Researcher: The target is a bacterial acyl carrier protein: MKQELKKHMEERFMFEFDSDITEDTDLFKAGILDSFGYISLMTHIEEEYGVPLGDEILGNVAVSLSGIVAFVDAARLRAAGSR

The starting antibody Fv, with heavy (H:) and light (L:) chains each numbered sequentially, is: VH: QVQLQQSGAEVKKPGESLKISCEASGYTFTILFIGWVRQMPGKGLEWMGIILIEYDDIRYSPPFQGQVTITADRSITTAYLEWSSLKASDTAMYYCARLHVGGGKVAFDPWGQGTLVTVSS VL: DIQMTQSPDSLAVSLGERATINCESSQTDTSNPYADKLLAWYQQKPGQPPKLLISWVSTRASGVPDRFSGSGSGTSFTLTISSLQAEDVAVYYCQQIGGNSITFGQGTRLEIK

Predicted complex (target, then binder):
């Protein structure tokens, strides 16, 4: 999941993760992500990973690859636990 | 629950400046998108622009680019819509609305009550 | 820019009958491959702000009666009211989110016949 999402983000937003743009980099502050990019990314995640994401997905964490992966993993655990 | 409270109705003359507000309350630790929508008398809804308050990321609909300014004050979770010089054609109802993103839902919900702006000589 | 065109501009439907409102996008937005999921419908009554009815093409918002349904894909979408009630008299708007814009349809006025 993380490597798939990493590749998707690099292709979609035309950048590469490196020593300057790391997995912990805030993608809004780095200028890589904007409002419409965020909307499309969240839509991609819900459609491709089948995970019901809520408003709080990014409310308390930096918008970074590592933050998004952690939130998706947590959402998957909640969905699995409720079944 | 997010609630949106807009500033009161305005009666202005052409050439005057104006700044109207949209205050969000209720749930403050989420990503907060506020959009502005114009409705001219007897007409439909027109998206003017959107701001992500946390990052001051602003996008305008092309007809409104350079015509209005969208800003925010994060400390009071308030978005603003501002004109430097009003025209009679700016007479309209102005709504703010939160763009909900997530949970299989991407749509404006809730909406503010609207701010009526009347510009006449 | 994507244009959203609703049809008809107005319609009159008898109480208890089916009302159908169509929304057509001028083109598929290739800059957002999920744009055809990001379609919503709003109801607006006189003197009130718009109210969300449907998002994600077909998902009813909380408190919206079962008689409201949405469908469609690609560039063509439909709002259906299966049994019109008096309180459904309103103007209805579709709205789509693309890769760079948010666009409303021009609105459809629904009246009792």
């Amino acid at each position: 999941m993380k490597q798939e999402l990493k590749k998707h983000m690099e292709e979609r937003f035309m950048f590469e993760f490196d020593s300057d743009i790391t997995e912990d980099t805030d993608l809004f502050k780095a200028g890589i992500l904007d409002s419409f990019g965020y909307i499309s990314l969240m839509t991609h995640i819900e459609e491709e990973y089948g995970v019901p994401l809520g408003d709080e997905i990014l409310g308390n964490v930096a918008v970074s690859l590592s933050g998004i992966v952690a939130f998706v993993d947590a959402a998957r655990l909640r969905a699995a636990g409720s079944r | 629950q997010v609630q949106l409270q807009q500033s009161g109705a305005e009666v202005k003359k052409p050439g005057e400046s104006l700044k109207i507000s949209c205050e969000a309350s209720g749930y403050t630790f989420t990503i907060l998108f506020i959009g502005w929508v114009r409705q001219m008398p007897g007409k439909g809804l027109e998206w003017m622009g959107i701001i992500l308050i946390e990052y001051d990321d602003i996008r305008y609909s092309p007809p409104f680019q350079g015509q209005v300014t969208i800003t925010a004050d994060r400390s009071i979770t308030t978005a603003y819509l501002e004109w430097s010089s009003l025209k009679a054609s700016d007479t309209a109802m102005y709504y703010c609305a939160r763009l909900h993103v997530g949970g299989g839902k991407v749509a404006f919900d809730p909406w503010g009550q609207g701010t009526l702006v009347t510009v006449s000589s | 820019d994507i244009q959203m065109t609703q049809s008809p501009d107005s319609l009159a439907v008898s109480l208890g009958e089916r009302a159908t409102i169509n929304c057509e996008s001028s083109q598929t937005d290739t800059s957002n491959p999920y744009a055809d999921k990001l379609l919503a419908w709003y109801q607006q009554k006189p003197g009130q702000p718009p109210k969300l009815l449907i998002s994600w093409v077909s998902t009813r918002a909380s408190g919206v009666p079962d008689r409201f349904s949405g469908s469609g894909s690609g560039t063509s979408f439909t709002l259906t009211i299966s049994s019109l009630q008096a309180e459904d008299v309103a103007v209805y708007y579709c709205q789509q989110i693309g890769g760079n814009s948010i666009t409303f349809g021009q609105g459809t006025r629904l009246e009792i016949k």

Every structure and outcome here is a computed prediction, not an experimental measurement.

What does L:Ser31Glu, in CDR-L1, do in the first round?

Modeller: Predicted binding is unchanged. Both residues hydrogen-bond to the target's Arg12 through their backbone, so the side chain probably matters little. The starting design remains the reference.

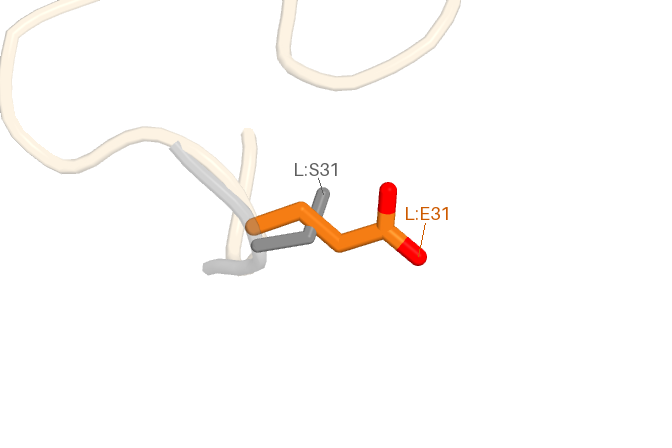
L:Ser31Glu has no target residue near enough to draw; in all close-ups, old side chains are gray, new ones orange and target residues blue. Only one of the repeated predictions is pictured each time, with dashes for its possible hydrogen bonds; the text counts only contacts that most of the models share.

Researcher: How about H:Phe29Leu in CDR-H1 with H:Tyr55Ile in CDR-H2?

Modeller: The pair is predicted to be neutral. Position 29 loses its contact with the target's Asn60. H:Tyr55 hydrogen-bonds to the target's Asp26 and rests against Phe28, Lys29 and Val63, while isoleucine keeps only Phe28. The lost contacts appear dispensable.

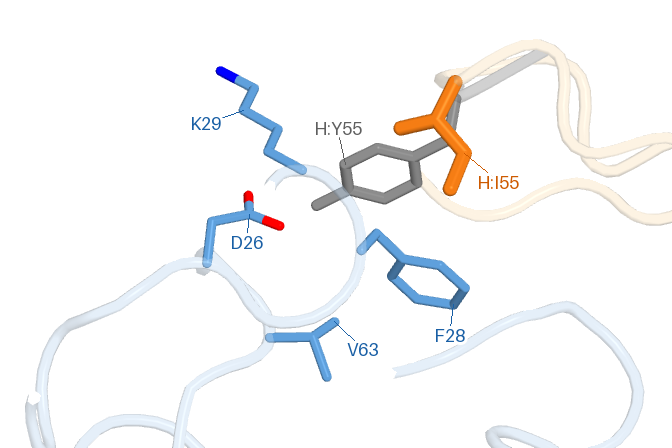
H:Tyr55Ile with target residues Asp26, Phe28, Lys29 and Val63.

Researcher: And H:Phe29Ile with H:Tyr55Val?

Modeller: The modelled interaction holds level. H:Ile29 only grazes the target's Asn60, and H:Val55 retains just Phe28. Even a small hydrophobic side chain seems sufficient beside that ring.

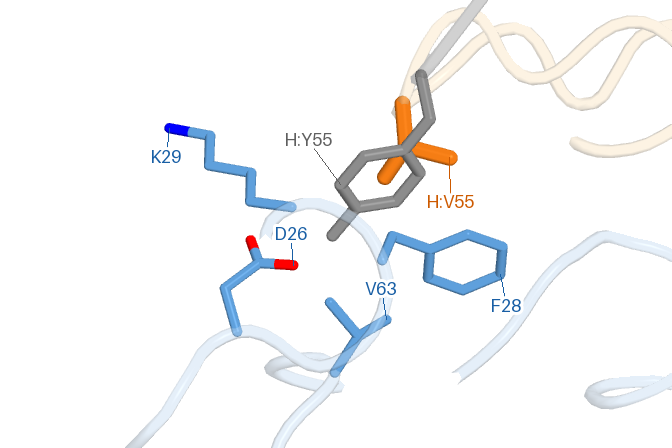
H:Tyr55Val with target residues Asp26, Phe28, Lys29 and Val63.

Researcher: What about H:Gly103Leu in CDR-H3 and L:Ser101Ala in CDR-L3?

Modeller: No shift in affinity is expected. H:Gly103 makes backbone hydrogen bonds to the target's Glu46 and Leu53. Leucine trades them for packing against Leu53, which may compensate. L:Ala101, like the serine, only brushes the target's Phe36.

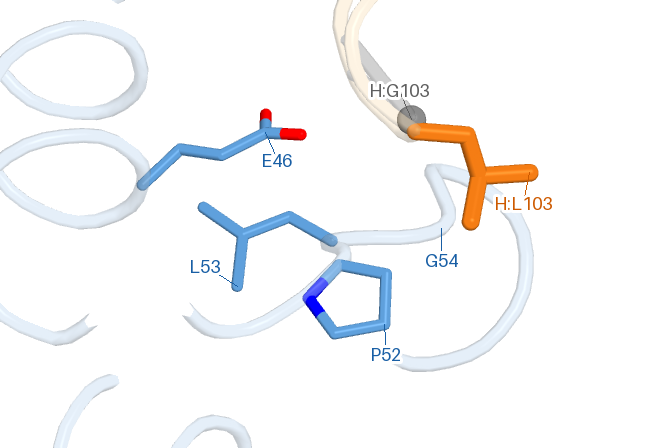
H:Gly103Leu with target residues Glu46, Pro52, Leu53 and Gly54.

Researcher: What happens with H:Phe29Ser alone?

Modeller: It is predicted to be neutral. The ring's contact with the target's Asn60 disappears, and serine instead touches Asp55 and hydrogen-bonds to its backbone. This position apparently accepts either a polar or a hydrophobic residue.

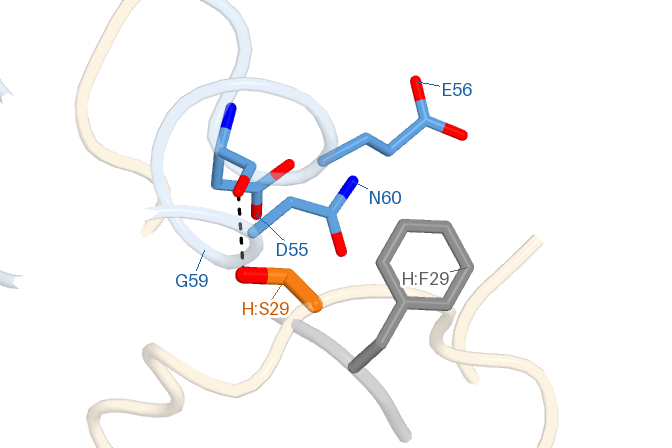
H:Phe29Ser with target residues Asp55, Glu56, Gly59 and Asn60.

Researcher: Next, H:Ile31Leu in CDR-H1 with H:Tyr55Phe?

Modeller: Predicted binding stays about the same. Leucine lies against the target's Tyr38, as isoleucine does. H:Phe55 keeps the target's Phe28 and Val63 but loses Lys29 and, lacking a hydroxyl, the bond to Asp26. That hydrogen bond again looks optional.

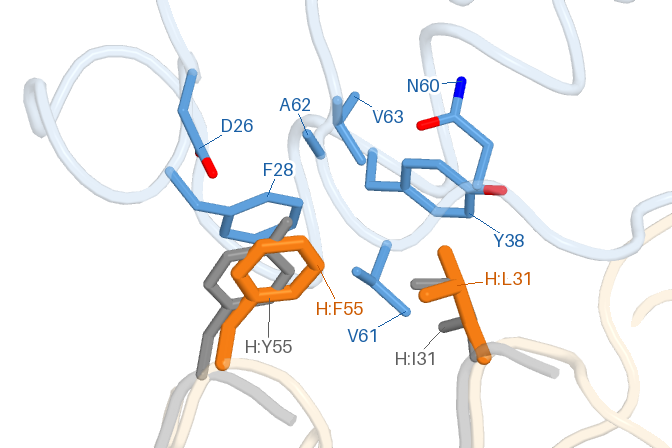
H:Tyr55Phe and H:Ile31Leu with target residues including Asp26, Phe28, Tyr38 and Val63.

Researcher: What comes of H:Ile31Ala with H:Gly104Tyr in CDR-H3?

Modeller: The modelled interaction gets stronger. H:Gly104 offers only a backbone hydrogen bond to the target's Glu46. Tyrosine keeps it, adds hydrogen bonds to the backbone of Glu46 and Val51, and packs against both residues and Pro52. A broad ring with a polar tip plausibly suits this spot, where a helix gives way to a loop with accessible backbone.

Meanwhile, position 31 switches from the target's Tyr38 to Leu58, and L:Tyr34 loses a hydrogen bond to the target's His44. The new tyrosine is the likelier contributor, but this round cannot separate the changes. Both enter the reference.

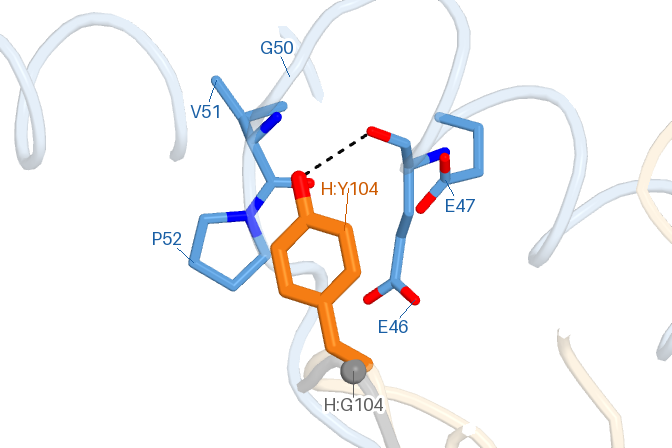
H:Gly104Tyr with target residues Glu46, Glu47, Gly50, Val51 and Pro52.

Researcher: On that reference, what does H:Gly103Glu do?

Modeller: It leaves predicted binding unchanged. The backbone bonds to the target's Glu46 and Leu53 survive, and glutamate adds a contact with Gly54. There seems to be room here for a side chain, even an acidic one.

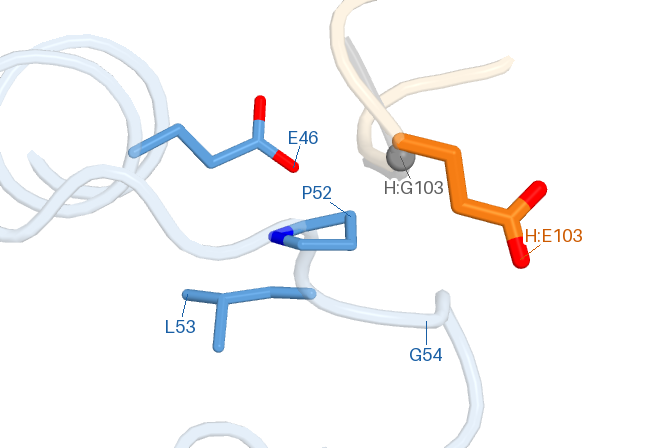
H:Gly103Glu with target residues Glu46, Pro52, Leu53 and Gly54.

Researcher: And L:Ser31Gln?

Modeller: Affinity is expected to stay level. Glutamine makes the same backbone hydrogen bond to the target's Arg12, a bond that needs no particular side chain.

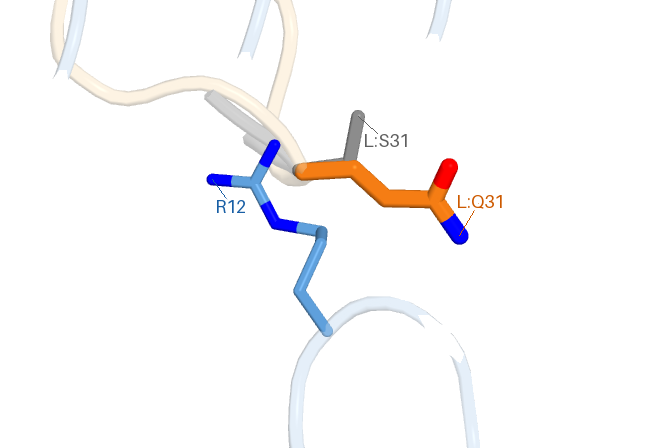
L:Ser31Gln with target residue Arg12.

Researcher: How does H:Thr30Ser in CDR-H1 fare with H:Asp57Leu in CDR-H2?

Modeller: Together they are predicted to be neutral. H:Thr30 hydrogen-bonds to the backbone of the target's Gly59, whereas serine finds no lasting partner. H:Asp57 touches the target's Asp34 and hydrogen-bonds to Ser35 and its backbone. Leucine gives those up and leans on Phe28, so hydrophobic contact may offset the polar losses.

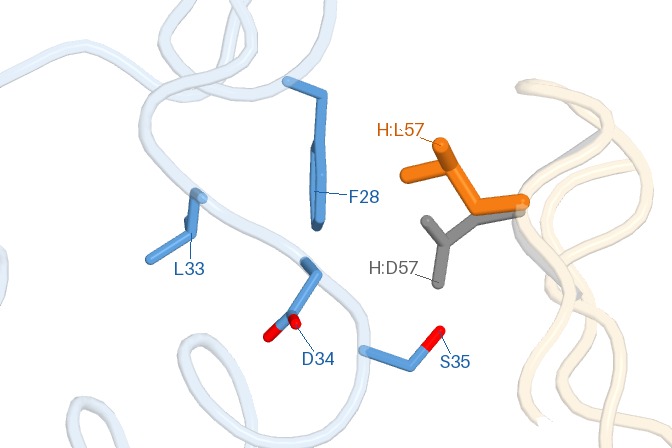
H:Asp57Leu with target residues Phe28, Leu33, Asp34 and Ser35.

Researcher: What about H:Val101Glu with H:Gly103Met, both in CDR-H3?

Modeller: The modelled interaction gets much weaker. H:Val101 sits against the target's Tyr38, Ile39 and Met42, a hydrophobic patch on a helix. Glutamate hardly reaches Tyr38 and Glu46. H:Met103 keeps the backbone bond to the target's Glu46 and packs against it and Pro52, but loses the bond to Leu53. Neighbouring H:Tyr104 also loses its hold on Glu46.

Since position 103 tolerates leucine and glutamate, I suspect the charge at 101, which suits neither a hydrophobic patch nor a nearby acid. Neither change is tested alone, though, and neither is kept.

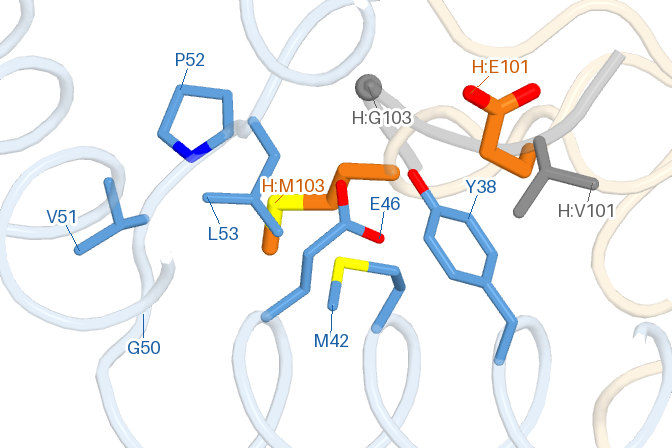
H:Val101Glu and H:Gly103Met with target residues including Tyr38, Met42, Glu46, Pro52 and Leu53.

Researcher: What does L:Tyr34Phe do in CDR-L1?

Modeller: Predicted binding is unaffected. The tyrosine lies along the target's Thr43, His44, Glu47 and Glu48, hydrogen-bonding to Glu48. Phenylalanine loses that bond and the Thr43 contact, which suggests the hydroxyl contributes little.

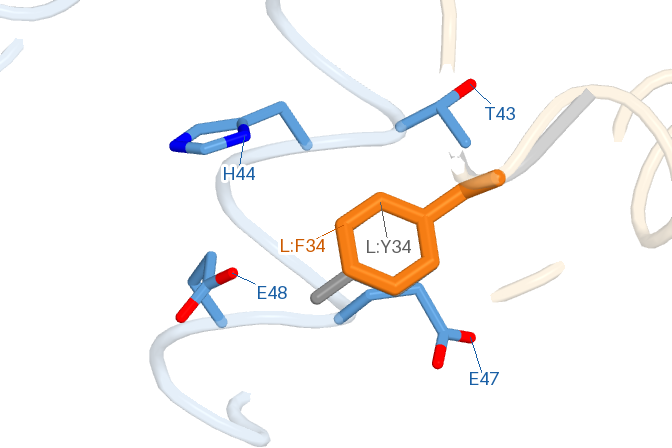
L:Tyr34Phe with target residues Thr43, His44, Glu47 and Glu48.

Researcher: And L:Tyr34Arg?

Modeller: This change is expected to enhance affinity. Arginine still packs against the target's Thr43 and Glu47, and replaces the hydrogen bond to Glu48 with a salt bridge. A long, positive side chain plausibly complements this acidic helix end better than either uncharged ring. Elsewhere, L:Asn32 gains contact with the target's Ser40, while H:Val101 loses Met42 and L:Trp56 loses a hydrogen bond to Glu47. L:Arg34 joins the reference.

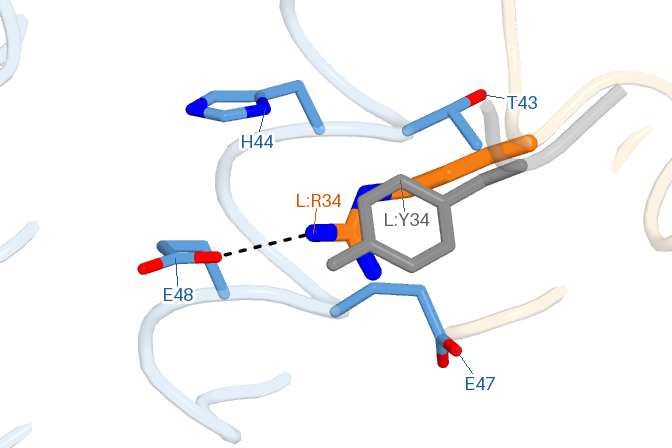
L:Tyr34Arg with target residues Thr43, His44, Glu47 and Glu48.

Researcher: How about H:Phe33Leu in CDR-H1 with H:Tyr55Trp?

Modeller: The pair is predicted to be deleterious, so the reference stands. H:Phe33 rests on the target's Ser35 and Tyr38, while leucine scarcely touches Ser35. H:Trp55 keeps the Asp26 hydrogen bond and Phe28 contact, exchanging Lys29 for Leu58 and Val63. Given the tolerance at 55 so far, losing the ring at 33 is the likelier cause, although tryptophan's bulk could also matter.

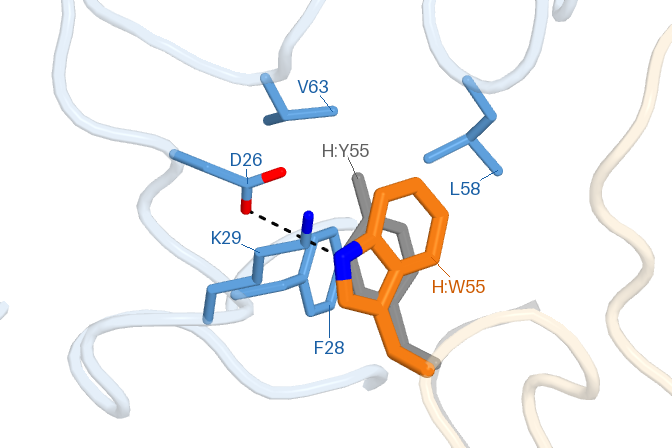
H:Tyr55Trp with target residues Asp26, Phe28, Lys29, Leu58 and Val63.

Researcher: What about H:Tyr55Gln by itself?

Modeller: The modelled interaction is about as strong as before. Glutamine loses the target's Asp26 and Lys29 but still touches Phe28, as every residue tried here does. So position 55 appears to need neither a ring nor a strongly hydrophobic side chain.

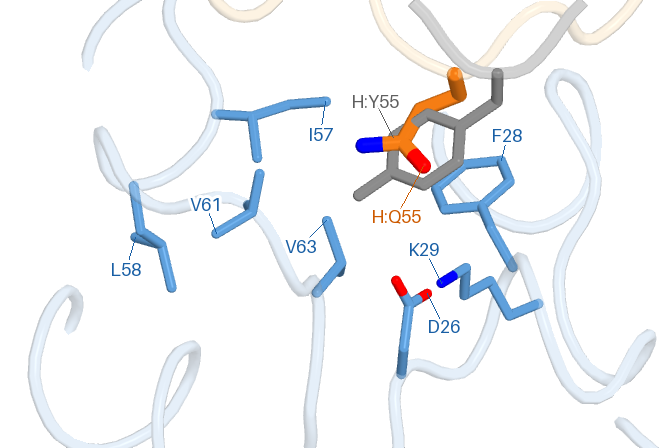
H:Tyr55Gln with target residues including Asp26, Phe28, Lys29 and Val63.

Researcher: What follows from H:Tyr104Arg with L:Leu38Phe in CDR-L1?

Modeller: Predicted binding is reduced. In the reference, H:Tyr104 hydrogen-bonds to the backbone of the target's Glu46, Gly50 and Val51, and packs against Glu46, Val51 and Pro52. Arginine abandons all that for a salt bridge with Glu47. L:Phe38 settles against the target's Ile39 and Thr43, which leucine only skims. The new contacts probably cannot replace the tyrosine's network, though phenylalanine may share the blame. Neither change is kept.

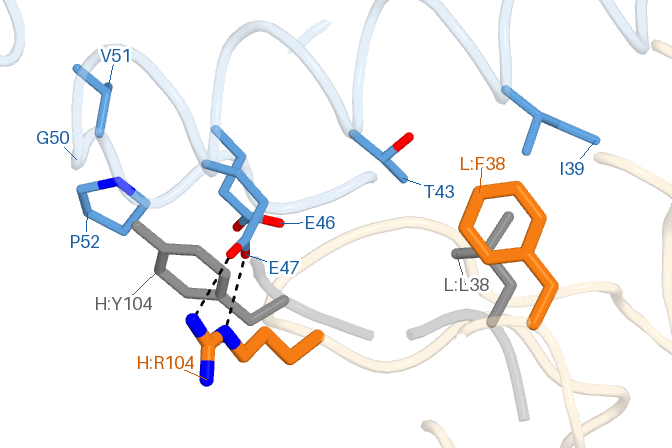
H:Tyr104Arg and L:Leu38Phe with target residues including Ile39, Thr43, Glu46, Glu47, Val51 and Pro52.

Researcher: And H:Arg98Gly in CDR-H3 with L:Ser31Asp?

Modeller: The combination is predicted to be neutral. Glycine removes a salt bridge to the target's Asp55. L:Asp31 makes a backbone hydrogen bond to the target's Arg12, which serine hardly touches in this reference. The contacts do not show whether these effects cancel or are both small.

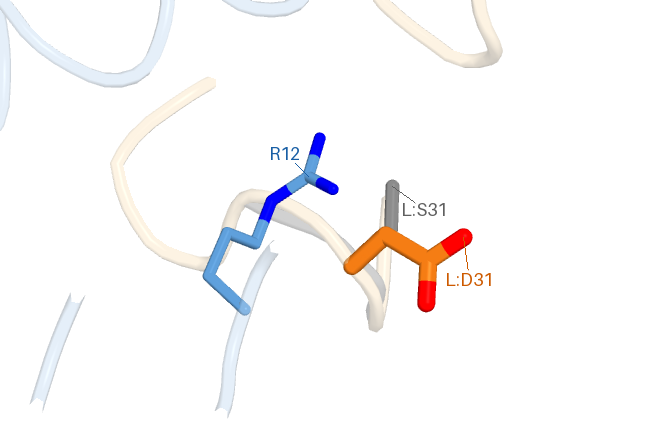
L:Ser31Asp with target residue Arg12.

Researcher: What does H:Tyr104Ile do alone?

Modeller: It is expected to reduce affinity sharply. Only the backbone hydrogen bond to the target's Glu46 remains. The other hydrogen bonds and the packing on Glu46, Val51 and Pro52 all disappear. This single change isolates the tyrosine's importance: a branched hydrophobic residue apparently cannot replace its flat ring and hydroxyl.

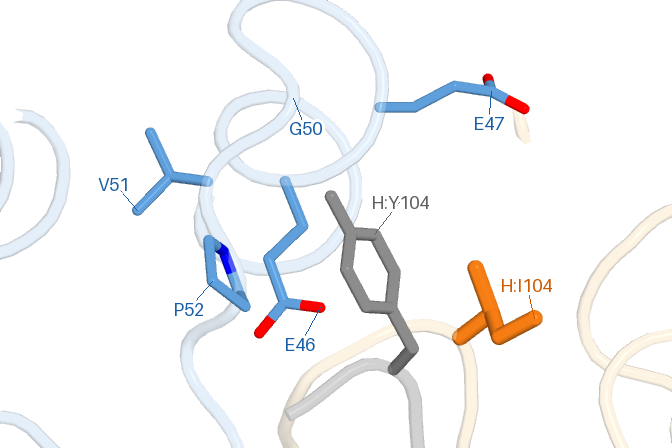
H:Tyr104Ile with target residues Glu46, Glu47, Gly50, Val51 and Pro52.

Researcher: Which design comes out best overall?

Modeller: The one carrying H:Ile31Ala, H:Gly104Tyr and L:Tyr34Arg. Its predicted binding is greatly improved over the start, and its interface is modelled with confidence. Its sequence is: VH: QVQLQQSGAEVKKPGESLKISCEASGYTFTALFIGWVRQMPGKGLEWMGIILIEYDDIRYSPPFQGQVTITADRSITTAYLEWSSLKASDTAMYYCARLHVGGYKVAFDPWGQGTLVTVSS VL: DIQMTQSPDSLAVSLGERATINCESSQTDTSNPRADKLLAWYQQKPGQPPKLLISWVSTRASGVPDRFSGSGSGTSFTLTISSLQAEDVAVYYCQQIGGNSITFGQGTRLEIK

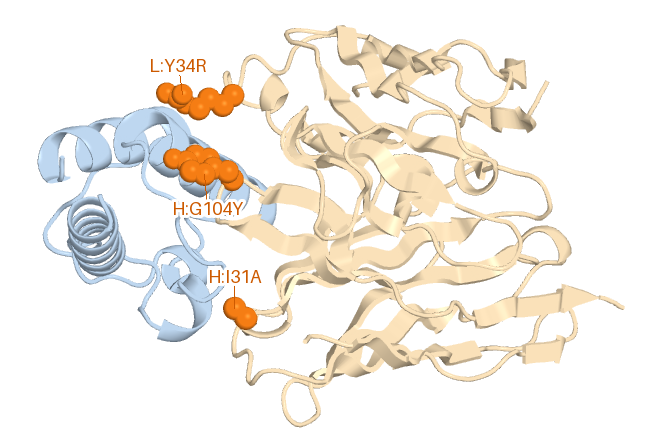
The whole final complex, with the target pale blue, the binder pale orange and side chains that differ from the start as orange spheres.

Researcher: What does this target want from a binder?

Modeller: The predictions favor tyrosine at H:104, covering the target's Glu46, Val51 and Pro52 and hydrogen-bonding to the backbone there. They also favor arginine at L:34, paired with the target's Glu48. With less certainty, since the evidence comes from paired changes, they favor hydrophobic valine at H:101 against Tyr38 and Ile39, and an aromatic ring at H:33 against Ser35 and Tyr38. H:Ala31 is carried forward, but its own contribution is unknown.

The target's Phe36 is surrounded by residues including H:Trp47, H:Ile50, L:Ile97 and L:Ile102, while H:Arg59 pairs with Asp34 and L:Trp56 lies on Thr43 and Glu47. Those binder positions are never varied, so their importance is inferred from contacts only. H:29, H:55, H:103 and L:31 each accept several side chains without predicted gain.

The predictions argue against replacing H:Tyr104, and probably against putting an acid at H:101 or shrinking H:Phe33. Positive charge is not favored everywhere on this acidic surface: it appears to help at L:34, where much of the packing survives, but not at H:104, where it displaces the tyrosine's packing and hydrogen bonds.